User: The target is an Acp29AB-like accessory gland protein from the montium subgroup of fruit flies, possibly just one domain of it.
Target sequence: MLQRGLIFTIISCLLASGLAQENEASASLSSSPEHIKKQIPSSFEQIGSRFFYISRFARKNWFAAADTCRQIGGQLATIQSDEELAAISPHLKRESYWIDMNDLVANGKYVSWSTGKAATYFKWHPNQSEAKLNNEHCVDLFQAEMFYGSCFNKNLFICEAIEEN
Starting minibinder: MLTEKEKEKEIKKLAKVLLEISKIAAKLDEEEEKEGNELLEKLRKKHKALAKKAGEDDWEAARRLFQAANKVYDASQ

Predicted structure:
């Protein structure tokens, strides 16, 4: 309770400062570091042509899920096709799973956090668009269909391994 | 209009705020989740204003924000 107010006050001050007054040393965002080719972590399993980690027990909000995926050497999963969804679905419980889709920047315009690029594959539950609430900006998968939800809801989640070219 | 360097400077500030929200998200209880959503909405409004000032459409604005956040995150590891 007490720590809550302090944390949000600090973040609100950072927002005010960051937009109006922040003067930072010119750290050019460096080019992506060239990664040494990494093995796919053993926690990931091959499903179709790609590797995924499917959480089984811990429920996390969308931000914590994304962070967990990064900590285990992957990223929150992007579902790319009907074929991939069908390959993943038998591995899921009848529960909601966070995936890498959000419209946090602009309502109705879904992007991946991992790439910043527009989502190209959708499988919305038929009535989902008519039920969207103002604070629902993250997407979960339930029984092979996509749903909007508050990014702070606690769900299971799906990570994908980072692929090399 | 803003230069690319000015755009990158301003988006980096917002990306840092997004990452701070992300860091505290795992520790929030239900009452703090409401405040988290309110803070996200403030971030969304400031980001939309920046995108308008930078002359960017919603897709480019989203791309810049998340790619900047990923770069900031990577630099912090």
């Amino acid at each position: 309770m007490l720590q809550r107010g302090l944390i949000f006050t600090i973040i609100s001050c950072l927002l005010a400062s960051g937009l109006a007054q922040e003067n930072e040393a010119s750290a050019s965002l460096s080019s992506s570091p060239e990664h040494i080719k990494k093995q796919i972590p053993s926690s990931f399993e091959q499903i179709g042509s790609r590797f995924f980690y499917i959480s089984r027990f811990a429920r996390k909000n969308w931000f914590a899920a994304a962070d967990t995926c990064r900590q285990i050497g992957g990223q929150l999963a992007t579902i790319q096709s009907d074929e991939e969804l069908a390959a993943i679905s038998p591995h899921l419980k009848r529960e909601s799973y966070w995936i890498d889709m959000n419209d946090l920047v602009a309502n109705g315009k879904y992007v991946s956090w991992s790439t910043g690029k527009a989502a190209t594959y959708f499988k919305w539950h038929p009535n989902q668009s008519e039920a969207k609430l103002n604070n629902e900006h993250c997407v979960d998968l339930f029984q092979a269909e996509m749903f909007y939800g508050s990014c702070f809801n606690k769900n299971l989640f799906i990570c994908e391994a980072i692929e090399e070219n | 209009m803003l230069t690319e360097k000015e755009k990158e400077k301003e988006i980096k500030k917002l990306a840092k705020v997004l990452l701070e929200i992300s860091k505290i998200a795992a520790k929030l209880d239900e009452e703090e989740e409401k405040e988290g959503n309110e803070l996200l909405e403030k971030l969304r409004k400031k980001h939309k204003a920046l995108a308008k000032k930078a002359g960017e459409d919603d897709w480019e604005a989203a791309r810049r924000l998340f790619q900047a956040a990923n770069k900031v995150y990577d630099a912090s590891q």
Where is the site?

Advisor: It spans the target's N-terminal helix, a patch around Phe63 and Phe152, and the loops from Asn102 to Ala118. The binder meets it with three helices and a loop. All structures and binding effects here are computed predictions, not measurements. Each variant modifies the template, meaning the best design so far.

User: What is the expected binding outcome of mutating the binder's glutamate 35 to arginine?

Advisor: Probably diminished binding. Glu35, in helix 2, lies against target Arg4 and Phe8, and with arginine there is no reliable docking. Placing a positive charge beside Arg4 may cause repulsion.

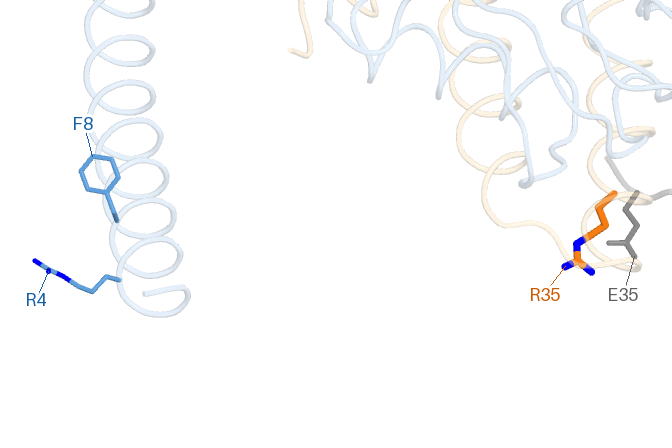
Glutamate 35 to arginine near target Arg4 and Phe8, with the old side chain gray, the new one orange and target residues blue. Dashes in these pictures mark polar contacts in a single prediction; the text counts only contacts that most of the models share.

User: With serine 22 to glutamate and leucine 40 to tyrosine, would the binder lose grip?

Advisor: Yes, its predicted grip loosens. Ser22 in helix 1 and Leu40 in helix 2 both touch target Phe63, and Leu40 also meets Phe152. The variant finds no convincing placement. Either added charge or added bulk could disturb this aromatic patch.

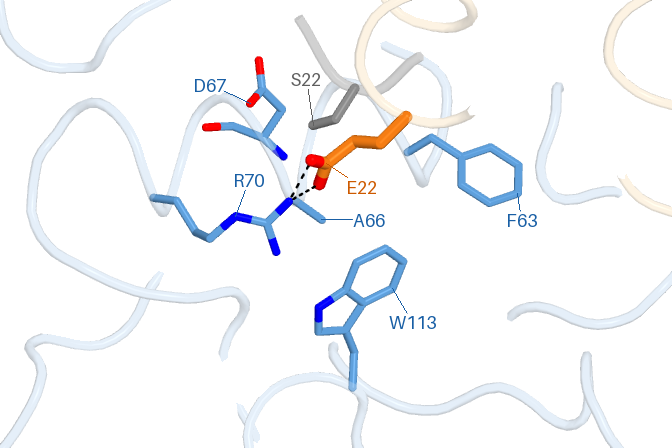
Serine 22 to glutamate, with target Phe63, Asp67 and Trp113.

User: Does leucine 14 to phenylalanine improve binding?

Advisor: Yes, a predicted improvement, and it becomes the template. Neither side chain at this helix 1 position keeps contact with the target, so the benefit may be indirect, perhaps through the binder's own packing. Elsewhere, binder Asn37 gains a hydrogen bond to target Ser150, while binder Arg44 reaches target His137 but loses its bond to the Asp103 backbone.

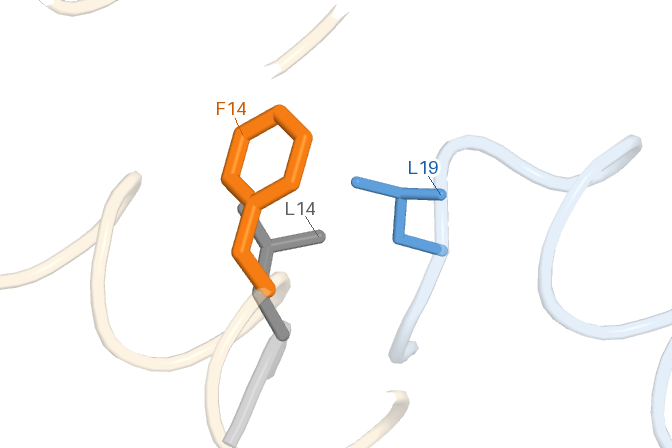
Leucine 14 to phenylalanine, with target Leu19.

User: What's the verdict on histidine 47 to phenylalanine with phenylalanine 66 to tyrosine?

Advisor: Strongly favourable: predicted binding improves greatly, and both mutations join the template. Phe47, in helix 2, keeps histidine's contact with target Val105 using a more hydrophobic ring. In helix 3, Tyr66 still rests on target Val111 and Trp113, adds Val105, Ser112 and Gly116, and now hydrogen-bonds to Asn102, a natural job for its hydroxyl. The binder also shifts, its loop engaging target Asn61 and Lys154. Neither mutation can be credited alone.

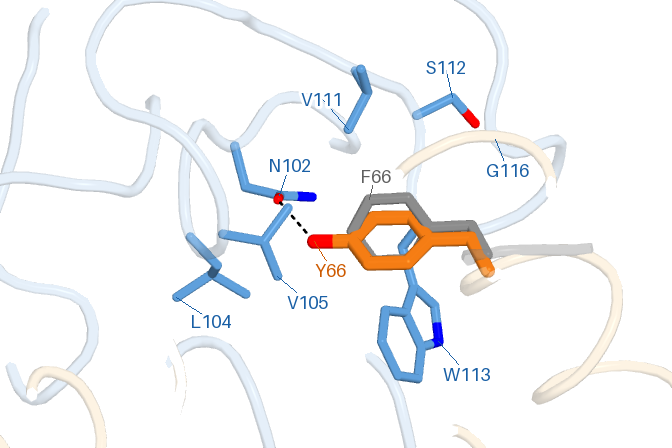
Phenylalanine 66 to tyrosine, with target Asn102, Val105, Val111 and Trp113.

User: What is the expected outcome of serine 22 to methionine with tryptophan 59 to leucine?

Advisor: Probably unchanged binding, so the template stays. Ser22 now touches target Trp113, and the longer methionine adds Trp62 and Phe63. In helix 3, the smaller Leu59 keeps target Lys109 and Ala118 but loses Val111. The gain and loss may cancel.

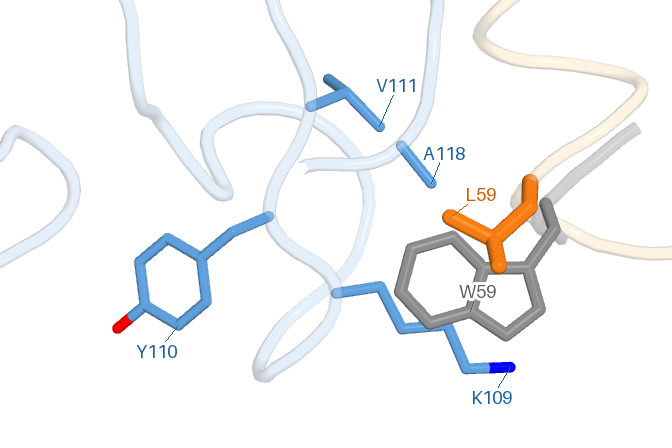
Tryptophan 59 to leucine, with target Lys109, Val111 and Ala118.

User: Would arginine 63 to glutamate cost the binder its grip?

Advisor: No, its modelled grip stays about the same, and the mutation is not kept. Both side chains at this helix 3 position lie against target Gly116. Glutamate adds a salt bridge to target Lys117, but exposed charge pairs often contribute little because water competes for them.

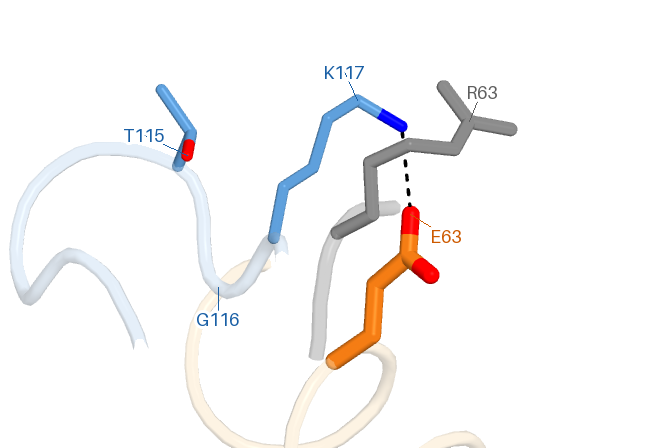
Arginine 63 to glutamate, with target Thr115, Gly116 and Lys117.

User: Is phenylalanine 14 to lysine with asparagine 70 to arginine an improvement?

Advisor: No, a large predicted regression, with no dependable docked structure. Binder Asn70, in helix 3, hydrogen-bonds to the target's Arg70 and the backbone of Trp113 and Ser114. Arginine would bring a long, like-charged side chain there. Lysine at 14 could also unsettle the binder's packing, so the cause is ambiguous.

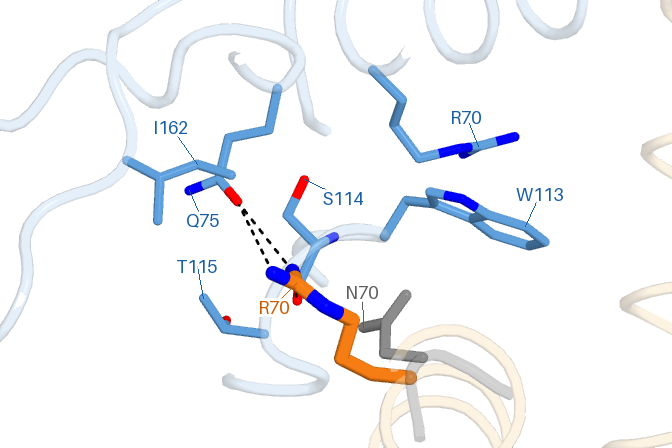
Binder asparagine 70 to arginine, with target Arg70, Trp113 and Ser114.

User: What's the verdict on glutamate 35 to arginine with asparagine 70 to glutamate?

Advisor: Very unfavourable, with much weaker predicted binding and no trustworthy pose. Arg35, already harmful alone, removes the template's salt bridge to target Arg4. Glu70 might complement the target's Arg70, but cannot donate hydrogen bonds to backbone carbonyls as asparagine can. Its own effect is unresolved.

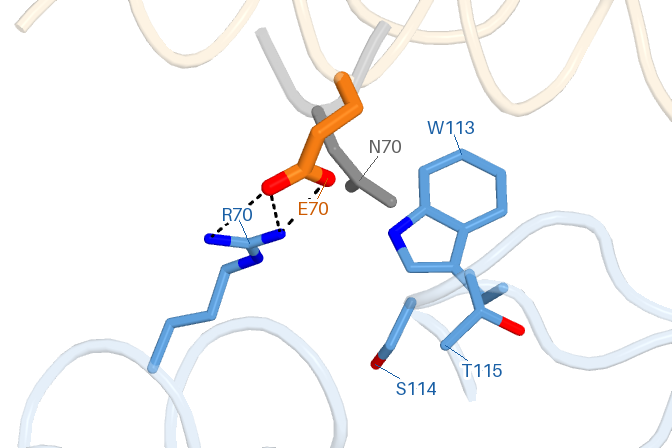
Binder asparagine 70 to glutamate, with target Arg70, Trp113 and Ser114.

User: What should we expect from isoleucine 24 to valine with glutamate 30 to arginine?

Advisor: Probably greatly diminished binding. In helix 1, the shorter Val24 keeps target Ile7 but loses Ile11. In the loop, Glu30 touches target Lys154 and hydrogen-bonds to its backbone, whereas Arg30 makes no lasting contact, plausibly through repulsion. The binder shifts, and its Leu28 loses a backbone bond to target Asn61.

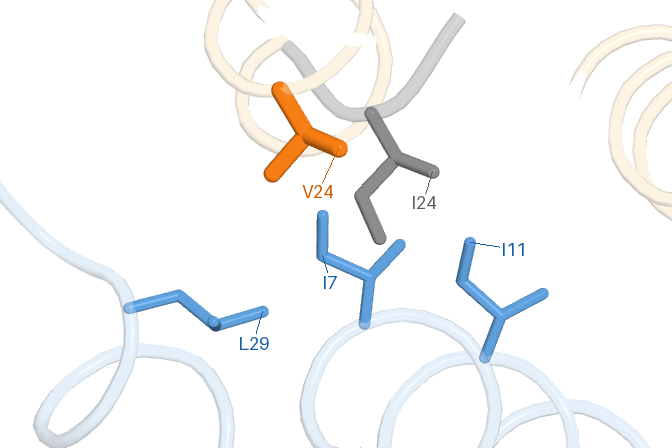
Isoleucine 24 to valine, with target Ile7 and Ile11.

User: Would alanine 26 to arginine with leucine 65 to phenylalanine loosen the grip?

Advisor: Yes, the predicted grip loosens sharply, and the docking becomes uncertain. Ala26, in helix 1, nestles against target Phe63 and Ala64, where arginine may not fit. Leu65, in helix 3, only grazes target Val105, though a ring there could crowd the binder itself.

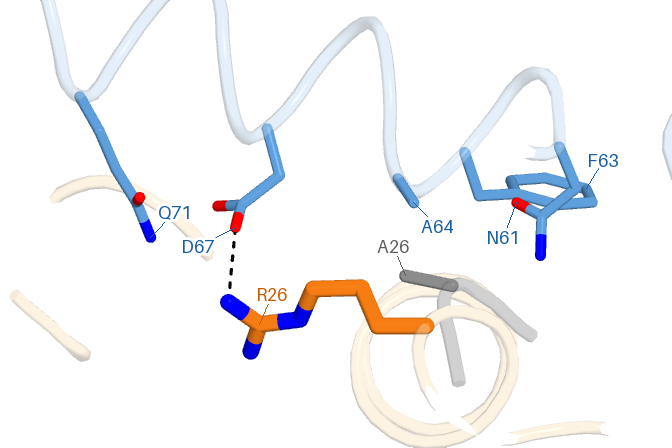
Alanine 26 to arginine, with target Asn61, Phe63 and Ala64.

User: Does lysine 42 to glutamate improve binding?

Advisor: No, predicted binding is neither better nor worse, and the template stands. This helix 2 position loses its hydrogen bond to target Ser12, while nearby binder Glu38 gains a salt bridge to target Arg4. The Ser12 bond seems dispensable, or is compensated.

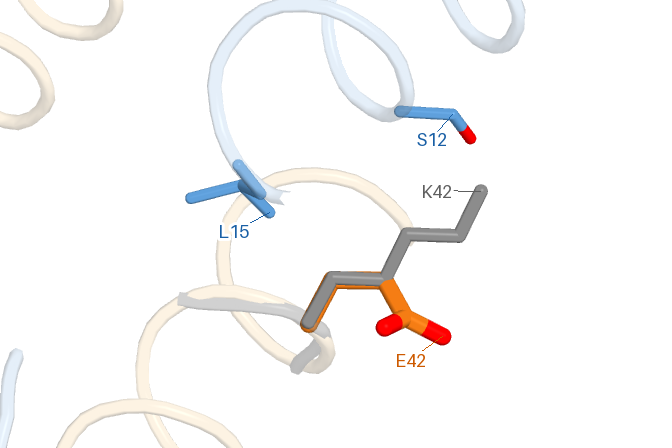
Lysine 42 to glutamate, with target Ser12 and Leu15.

User: What's the verdict on alanine 25 to lysine with phenylalanine 47 to arginine?

Advisor: Very unfavourable: modelled binding is far weaker, with no credible placement. Ala25, in helix 1, sits on target Phe63 and bonds through its backbone to Asn61, while Phe47 covers target Val105. Both mutations put long, charged side chains against nonpolar surface, and either could be responsible.

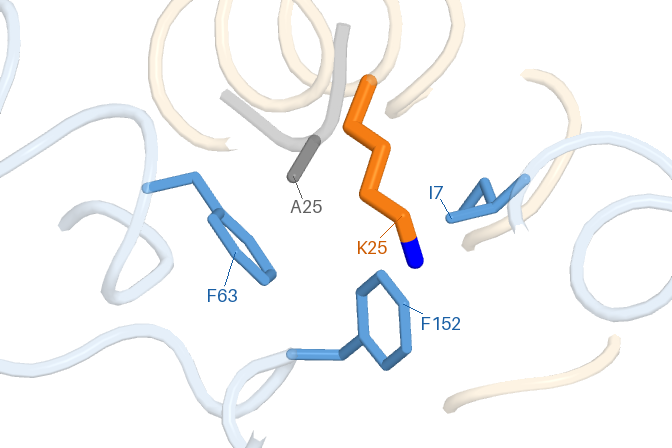
Alanine 25 to lysine, with target Ile7, Phe63 and Phe152.

User: What is the expected outcome of leucine 39 to phenylalanine?

Advisor: Probably much diminished binding. Leu39, in helix 2, touches target Ile11, and phenylalanine keeps that contact and adds Phe8. The contacts don't explain the decline, though the rigid ring may fit poorly against the target's helix.

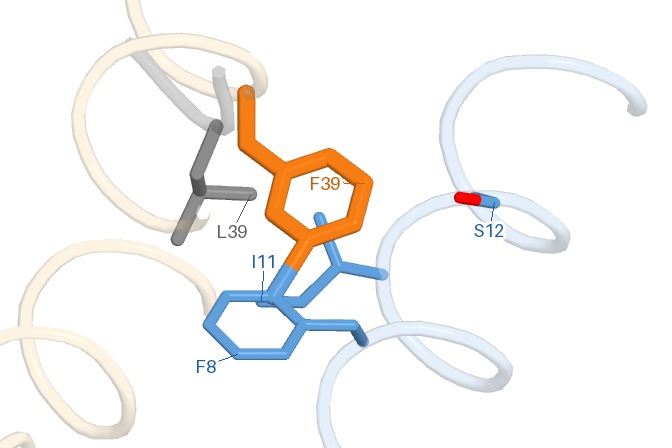
Leucine 39 to phenylalanine, with target Phe8, Ile11 and Ser12.

User: Would the binder lose grip with leucine 28 to phenylalanine?

Advisor: Yes, its grip is predicted to loosen. This loop residue keeps target Phe152 and gains Phe8, but loses its backbone hydrogen bond to Asn61. Binder Ala26 also leaves target Phe63, and binder Glu33 loses its bond to target Ser150. The larger ring seems to displace the loop.

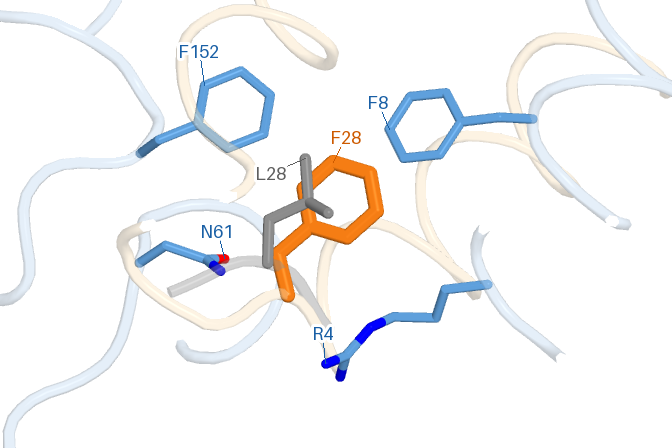
Leucine 28 to phenylalanine, with target Phe8, Asn61 and Phe152.

User: Is glutamate 32 to asparagine with alanine 62 to isoleucine an improvement?

Advisor: No, computed binding is about level, so neither is kept. In the loop, neutral Asn32 gives up the salt bridge to target Arg4. In helix 3, Ile62 presses on target Val105, Lys109 and Val111, where alanine scarcely reaches the surface, but binder Asp58 loses its salt bridge to Lys109. Added packing may offset the lost charge pairs.

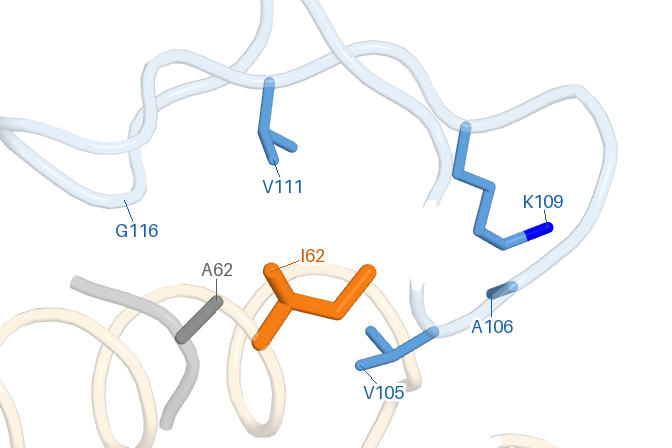
Alanine 62 to isoleucine, with target Val105, Lys109 and Val111.

User: What's the verdict on lysine 16 to arginine with isoleucine 21 to leucine?

Advisor: Very unfavourable, with far weaker predicted binding. In helix 1, Lys16 touches target Leu19, and Ile21 touches target Ile11 and Leu15. Neither replacement holds a contact, and the binder's loop loses its bond to target Asn61 and its packing against Lys154. Both swaps conserve chemistry, which suggests that shape matters here.

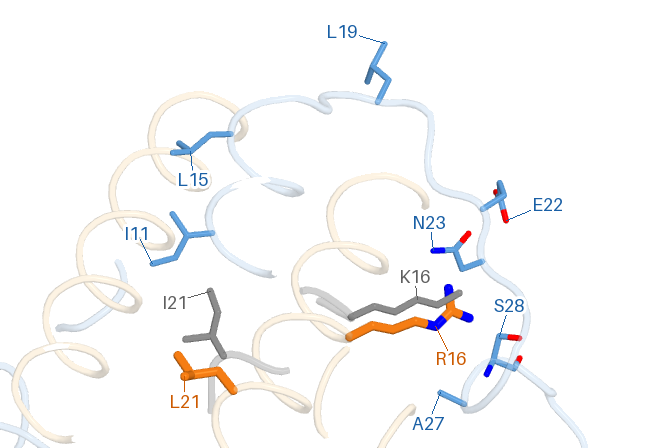
Lysine 16 to arginine and isoleucine 21 to leucine, with target Ile11, Leu15 and Leu19.

User: Which design is best overall?

Advisor: The one carrying leucine 14 to phenylalanine, histidine 47 to phenylalanine and phenylalanine 66 to tyrosine. Its predicted binding is far better than the starting design's, and its interface is modelled confidently.
Best design: MLTEKEKEKEIKKFAKVLLEISKIAAKLDEEEEKEGNELLEKLRKKFKALAKKAGEDDWEAARRLYQAANKVYDASQ

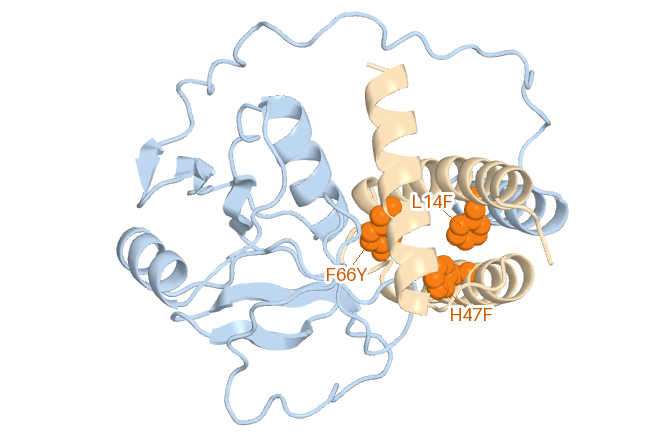
The whole complex, target pale blue and binder pale orange, with side chains that differ from the start as orange spheres.

User: What does this target want from a binder?

Advisor: Along the target's N-terminal helix, the predictions favor aliphatic side chains at binder positions 21, 24 and 39, and acidic Glu35 facing target Arg4. Around target Phe63 and Phe152, they favor small binder Ala25 and Ala26 and leucines at 28 and 40, with the loop bonded to target Asn61 and binder Glu30 beside target Lys154.

Across the target's loops, they favor binder Phe47 on Val105, Tyr66 bonding to Asn102, and Arg44 and Asn70 bonding to the target's backbone. Away from the interface, they favor Phe14. Several of these preferences rest on paired mutations or contacts alone, so they remain tentative.

Binder positions 42 and 63 tolerate charge reversal. The predictions argue against positive charge facing target Arg4, Arg70 or Lys154, long charged residues on nonpolar patches, and phenylalanine at binder positions 28 or 39, even though it adds contacts.